# Nanobody edits against a MerR family regulator

The target is a MerR family transcriptional regulator from Alphaproteobacteria, or possibly one domain of it.

Target sequence: MRIGELARETGISISRIRFYEARELLPQAPRTANGYRSYGAEAANALRFVDRAQRLGFSLAEIKGAIPAPNGSTPSLSAIVAALRQKDEEIDRLIQDATAKKQAIAALLEELRCAT

Starting nanobody, numbered sequentially along the chain: QVQLVESGGGPVEAGGSLRLSCAASGRTSSIFAMAWFRQAPGKEREFLSVLLNNPWWQSIADSVKGRFTMSRDPAKITVYLQMNGLKPEDTAVYYCAAATKYDGSDGTEPSDYDDWGQGTQVTVSS

Here is the predicted structure of the unmutated complex.
Amino acid sequence: MRIGELARETGISISRIRFYEARELLPQAPRTANGYRSYGAEAANALRFVDRAQRLGFSLAEIKGAIPAPNGSTPSLSAIVAALRQKDEEIDRLIQDATAKKQAIAALLEELRCAT
Amino acid sequence: QVQLVESGGGPVEAGGSLRLSCAASGRTSSIFAMAWFRQAPGKEREFLSVLLNNPWWQSIADSVKGRFTMSRDPAKITVYLQMNGLKPEDTAVYYCAAATKYDGSDGTEPSDYDDWGQGTQVTVSS
Repeated sequence: MRIGELARETGISISRIRFYEARELLPQAPRTANGYRSYGAEAANALRFVDRAQRLGFSLAEIKGAIPAPNGSTPSLSAIVAALRQKDEEIDRLIQDATAKKQAIAALLEELRCAT
Repeated sequence: QVQLVESGGGPVEAGGSLRLSCAASGRTSSIFAMAWFRQAPGKEREFLSVLLNNPWWQSIADSVKGRFTMSRDPAKITVYLQMNGLKPEDTAVYYCAAATKYDGSDGTEPSDYDDWGQGTQVTVSS
């Protein structure tokens, strides 16, 4: 399939697909006789994995270590679940920190209003 | 209960290609993952591939990596197994399986799946 069809099938924008290609996060797509890249189901699968992981806050290094490269292995489902649980704990800490900052800002705004 | 129906099997010459389909019906909203297994004569069922219903993750067995690809139809609960470069040792009954929840497993064992299709025969001639 061409890049436009890949974008429609996955719901991922062409610009995101090209971003991942430029970072070597997708399998190489062979070119057709007319010069367009031809994407298969393997590319769609890799794209869904990479995009989901990045949107969840995994670093590109973490993602690159987990995707099937030409000589790499796909991580097990139990390893992925463990990584997701760890990320969930990281997000909980970020929420706690953001809540504390929001409360501190609210207190300062109240001080400024009470001065009047 | 989920009902699974495989199709697309049959005879094929060595080096050829087949695309297997598995259509799911029944309580399909409960499906967590779908997988392909095969069973050659006199052997145990062999894991080939698993795909989450939301297909952000999948796995394929090293023995078929680069030749077989699992995919799904985005519009419905139908999964495919594209088989290229078929060899006589690929001769087997191919099974589709579904699981309704994650149980802490990797999804590579037959016992990880609740519902199974009847299987479709693939015969690769030399």

All structures and binding effects here are computed, not measured, and may be mistaken.

## Step 1: G107Y

With G107Y in place, the binder is predicted to underperform the running best, which is the starting design. Gly107, in CDR3, makes no stable contact with the target. The variant cannot be placed reliably, so contacts do not explain the loss. The edit is dropped.

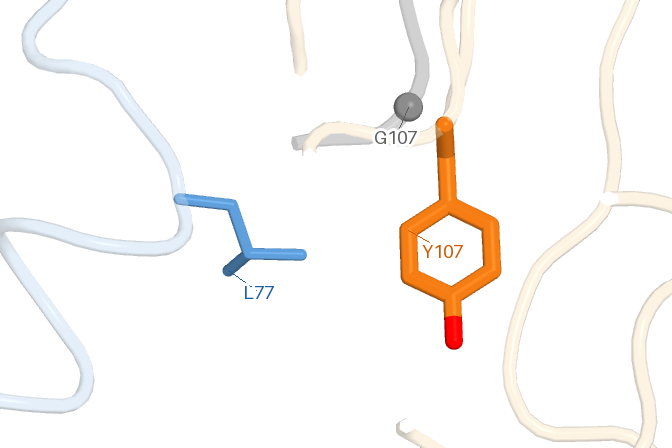
G107Y near target Leu77, with the old side chain gray, the new one orange and target residues blue. In every panel, a dashed line is a polar contact in that particular model; only those that persist from model to model count as bonds in the text.

## Step 2: S105N

Probably, S105N leaves the binder holding the target about as tightly in the model. Serine and asparagine at this CDR3 position both only graze target Leu77, and the backbone hydrogen bond from binder Met70 to target Asn45 is lost. Ser105 stays.

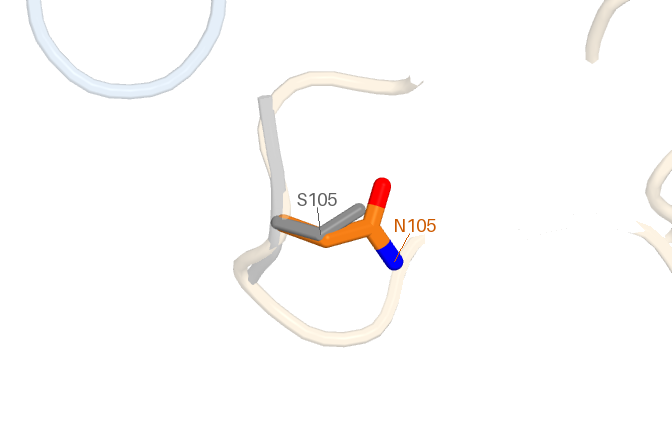
S105N, with no target residue close enough to draw.

## Step 3: Y102I/D106Y

Relative to the running best, Y102I/D106Y greatly weakens the predicted association. In CDR3, Tyr102 lies against target Leu77 and Val81, while Asp106 hydrogen-bonds to the side chain and backbone of target Ser78. The variant has no dependable pose. Losing either the ring or the carboxylate could be responsible, and both edits are dropped.

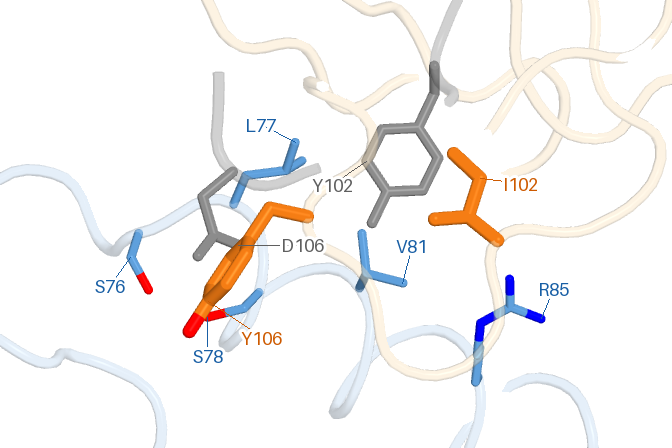
Y102I/D106Y beside target Ser76, Leu77, Ser78, Val81 and Arg85.

## Step 4: N54R

In the prediction, N54R appears to compromise binding. Asn54, in CDR2, brushes target Arg52. A second positive charge there may be repelled, although the variant's placement is too uncertain to confirm this. Asn54 stays.

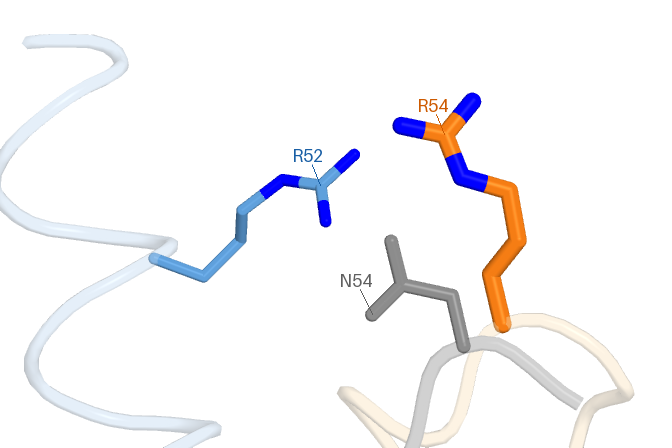
N54R next to target Arg52.

## Step 5: W56A/S105G

With W56A/S105G, the binder is expected to fall short of the running best. Trp56, in CDR2, rests against target Phe49, Arg52, Ile80 and Leu84 and shares a backbone hydrogen bond with Phe49, whereas Ser105 hardly reaches the target. Removing the large ring is a plausible cause, but the edits are not separated and no clear pose emerges. Neither is kept.

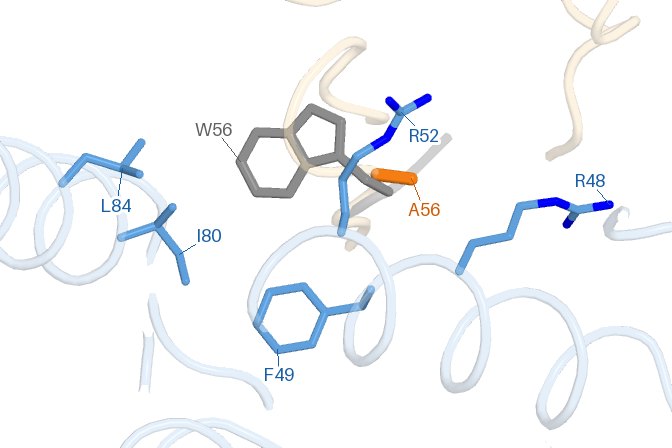
W56A among target Arg48, Phe49, Arg52, Ile80 and Leu84.

## Step 6: P55D/D106W

P55D/D106W probably leaves the binder far less tightly bound, according to the model. Pro55, in CDR2, only skims target Arg48, and Asp106 supplies the hydrogen bonds to target Ser78. As in step 3, a bulky aromatic replaces that aspartate and the pose becomes unreliable, though the new charge at 55 could also contribute. Both edits are dropped.

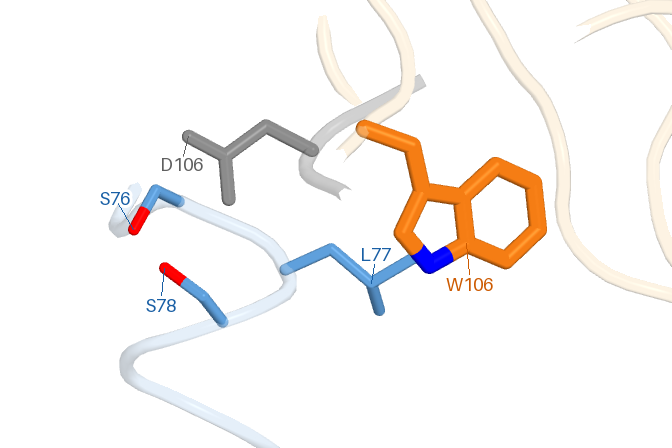
D106W, laid onto the earlier design's pose, near target Ser76, Leu77 and Ser78.

## Step 7: W57F

Compared with the running best, W57F weakens the computed association. Trp57, in CDR2, contacts target Phe49 and Leu77 and hydrogen-bonds to the backbone of target Pro75. Phenylalanine is smaller and lacks the indole NH, and either difference may matter. The variant cannot be positioned with confidence, and Trp57 stays.

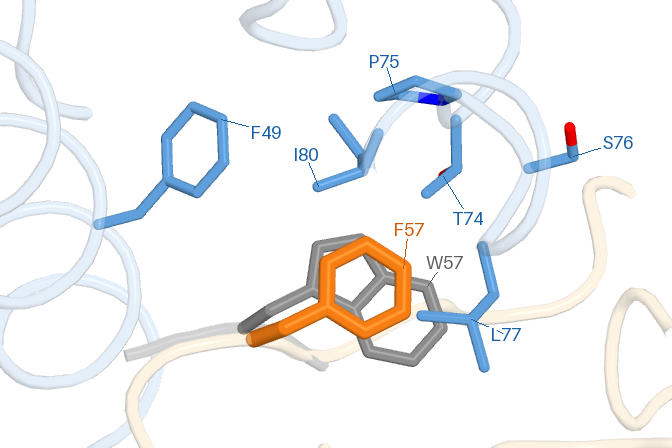
W57F beside target Phe49, Pro75, Leu77 and Ile80.

## Step 8: Q58T

Q58T appears to boost predicted binding. Gln58, in CDR2, both touches and hydrogen-bonds to target Asn45, and threonine keeps only the packing. Binder Thr69, in the framework, gains contact with target Glu42, while binder Trp56 loses target Leu84. The shorter side chain may let the binder settle differently, but the contacts offer no clear explanation. This design becomes the running best.

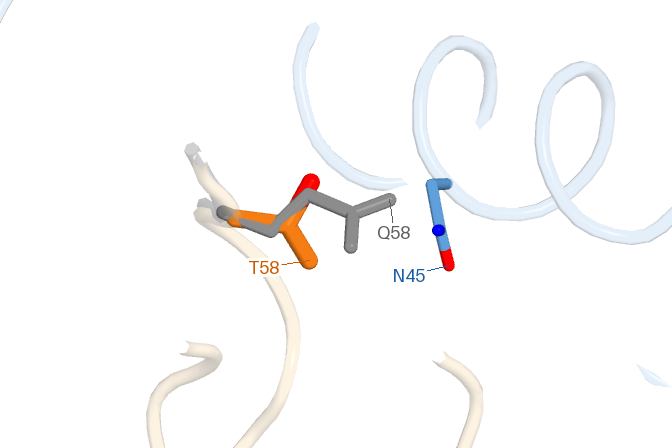
Q58T against target Asn45.

## Step 9: P55F

With P55F added, the binder outperforms the running best in the prediction. Where proline scarcely met target Arg48, phenylalanine nestles among target Phe49, Arg52, Ala53, Leu56, Ile80 and Leu84. Covering this largely hydrophobic patch on the target's helices is the likely benefit.

The neighbors rearrange too. Binder Trp56 trades target Arg52 and Ile80 for Arg48, and binder Trp57 loses its bond to target Pro75. Binder Leu52 reaches target Leu77, and binder Asn54 gains a backbone hydrogen bond to target Arg52. P55F is carried forward.

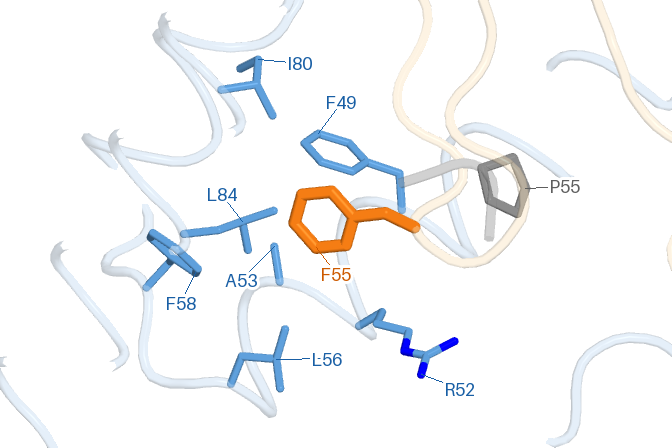
P55F, with the old binder laid onto the new pose, among target Phe49, Arg52, Ala53, Leu56, Ile80 and Leu84.

## Step 10: F55L

F55L probably leaves the binder attached about as tightly, as modelled. Leucine retains only target Phe49 and Leu84 from the patch that phenylalanine covers. This suggests that a sizeable hydrophobic side chain is enough here, with or without a ring. Phe55 remains in the running best.

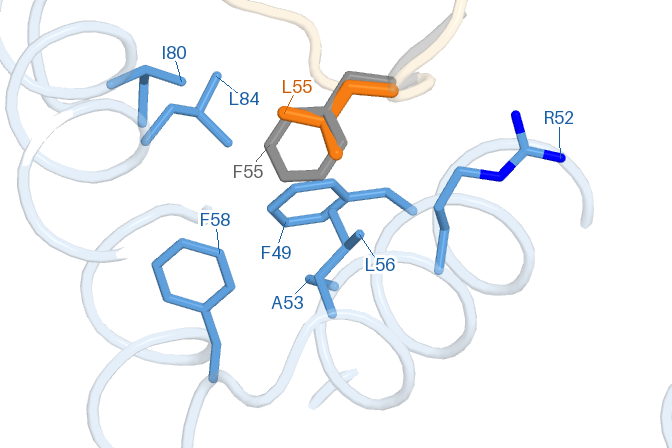
F55L facing target Phe49, Arg52, Ala53, Leu56, Ile80 and Leu84.

## Step 11: W56Y/D106T

Relative to the running best, W56Y/D106T scarcely alters the predicted association. Tyr56 keeps tryptophan's contacts with target Asn45, Arg48 and Phe49 and adds Arg52. Thr106 gives up aspartate's hydrogen bonds to target Ser76 and Ser78, but still touches Ser76 and forms a backbone-to-backbone bond with target Leu77. Binder Phe55 loses target Ile80. The edits may each be neutral or may offset one another, and neither is adopted.

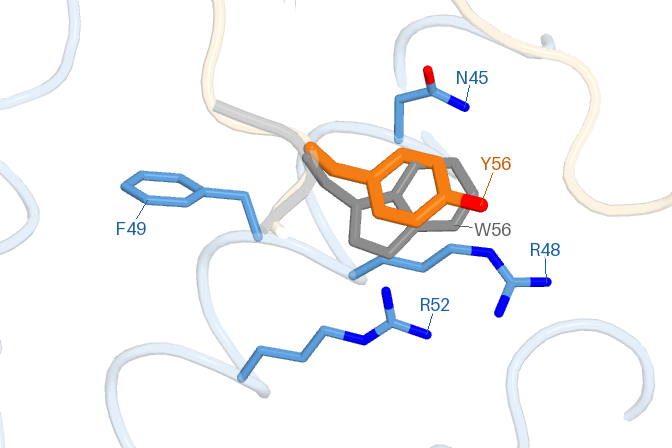
W56Y beside target Asn45, Arg48, Phe49 and Arg52.

## Step 12: T100R/G107L

By the computation, T100R/G107L appears to be neutral. Position 100, in CDR3, has no lasting target contact as threonine or arginine. Leu107 packs against target Leu77, which glycine now grazes, but binder Asp106 loses its hydrogen bond to target Ser76. That exchange may cancel out, and the running best is unchanged.

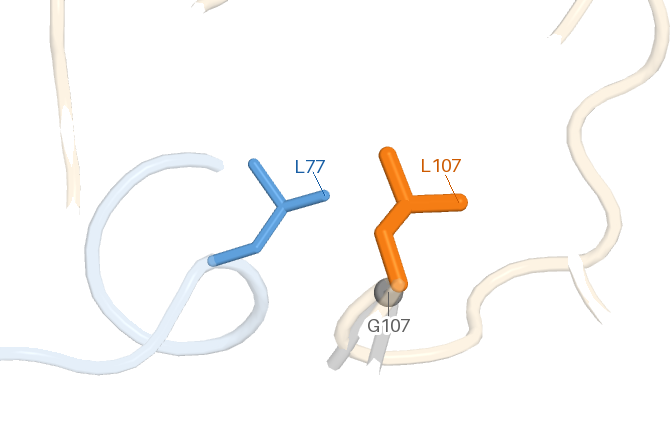
G107L next to target Leu77.

## Step 13: G104E

With G104E in place, the binder is predicted to roughly match the running best. Gly104, in CDR3, lightly touches target Ser78, whereas glutamate forms a salt bridge with target Arg85. Meanwhile binder Asp106 loses its bond to the backbone of target Ser78. The charge pair may merely compensate, since salt bridges must also pay for displacing water. Gly104 stays.

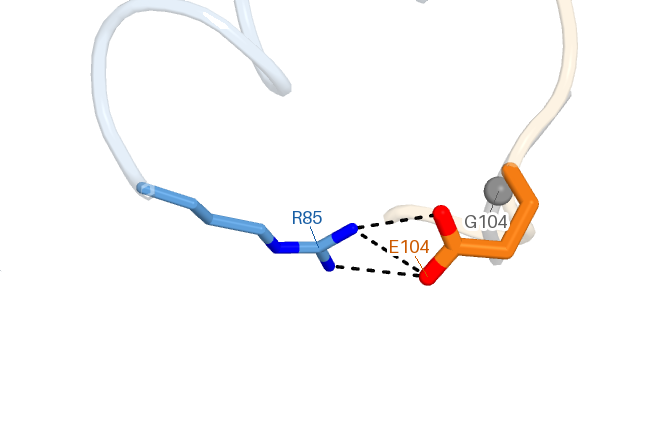
G104E with target Arg85.

## Step 14: W56Y/G107Y

W56Y/G107Y probably leaves the binder gripping the target more tightly in the model. Tyr56 retains target Asn45, Arg48 and Phe49, adds Arg52 and makes a backbone hydrogen bond to Asn45. Tyr107 settles against target Leu77, which glycine only brushed. Binder Val50 also reaches target Leu77, and binder Ser71 meets target Asn45.

Neither edit can take the credit alone. W56Y was part of a neutral pair in step 11, and G107Y lowered predicted binding in step 1, before Q58T and P55F. An edit's value can thus depend on its surroundings. Both edits enter the running best.

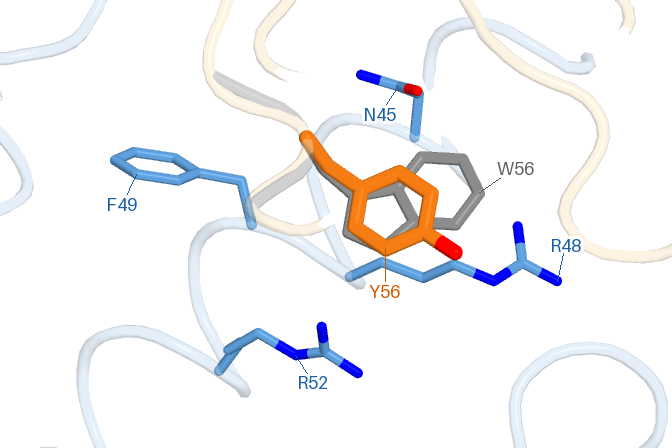
W56Y against target Asn45, Arg48, Phe49 and Arg52.

## Step 15: F55G

Against the running best, F55G sharply weakens the expected association. Glycine has no side chain to cover the patch around target Phe49, Leu56, Ile80 and Leu84, and the variant has no trustworthy pose. Alongside the proline and leucine results, this points to a need for hydrophobic bulk at 55, though added loop flexibility may also hurt. Phe55 stays.

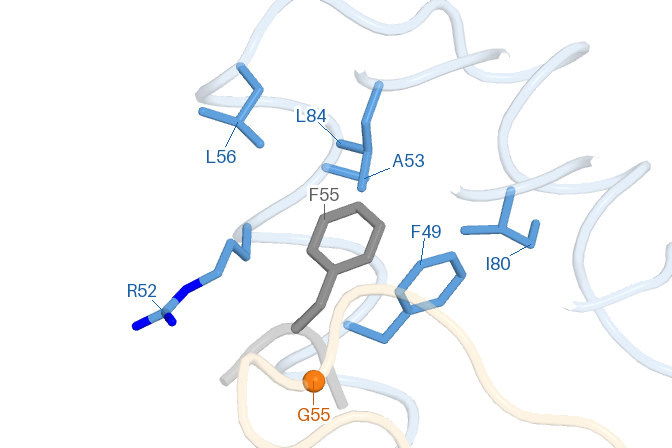
F55G, laid onto the earlier design's pose, at target Phe49, Arg52, Ala53, Leu56, Ile80 and Leu84.

## Step 16: Y102G

Y102G appears to compromise predicted binding severely. Tyrosine's packing against target Leu77 and Val81 disappears, and glycine makes no stable contact in its place. Binder Asn54 also loses its backbone bond to target Arg52. The ring likely anchors CDR3 on the target helix, which fits step 3 as well. Tyr102 stays.

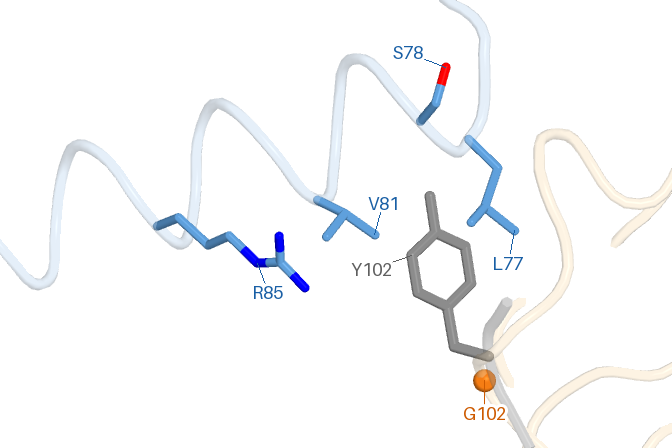
Y102G near target Leu77, Ser78, Val81 and Arg85.

## Step 17: Y56T

With Y56T, the binder is predicted to fall far behind the running best. Threonine only skims target Asn45 and Arg48, giving up Phe49, Arg52 and the backbone bond to Asn45. Binder Trp57, Ile60 and Lys65 lose their contacts with target Ala66, Pro68 and Ala69, respectively, although binder Met70 gains a backbone bond to target Asn45. A large ring at 56 seems to steady the wider interface, consistent with step 5. Tyr56 stays.

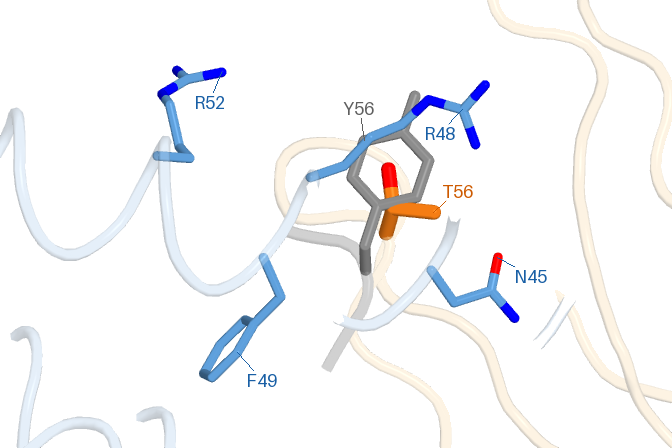
Y56T beside target Asn45, Arg48, Phe49 and Arg52.

## P55F/W56Y/Q58T/G107Y

The best design overall comes from step 14. It is predicted to bind far better than the starting nanobody, and its interface is modelled with confidence.

Final sequence: QVQLVESGGGPVEAGGSLRLSCAASGRTSSIFAMAWFRQAPGKEREFLSVLLNNFYWTSIADSVKGRFTMSRDPAKITVYLQMNGLKPEDTAVYYCAAATKYDGSDYTEPSDYDDWGQGTQVTVSS

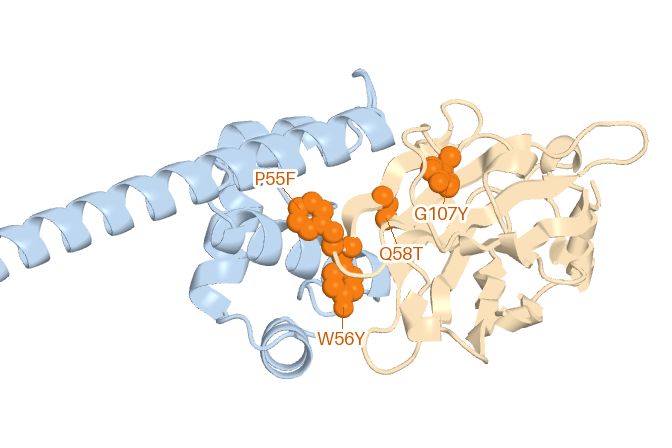
The final complex, with the target pale blue, the binder pale orange and side chains that differ from the start as orange spheres.

## What this target wants from a binder

In CDR2, the predictions favor a large hydrophobic residue at 55, either Phe or Leu, facing target Phe49 and Leu84. They favor Tyr or Trp at 56, along target Asn45, Arg48 and Phe49. Trp is preferred to Phe at 57, where it ends up against target Phe49, Leu77 and Ile80 and bonded to the Ala66 backbone. Thr is preferred to Gln at 58.

In CDR3, they favor Tyr102 over target Leu77 and Val81, and a small polar residue at 106, with Asp bonding to target Ser76 and Ser78. Tyr107 adds cover on target Leu77, but is favored only in company with the CDR2 edits.

The predictions argue against shrinking binder positions 55, 56 or 102 and against arginine at 54. Bulky aromatics at 106 are also suspect, though they appear only in paired edits. The changes tried at 104 and 105 bring no predicted gain, even when they add a salt bridge.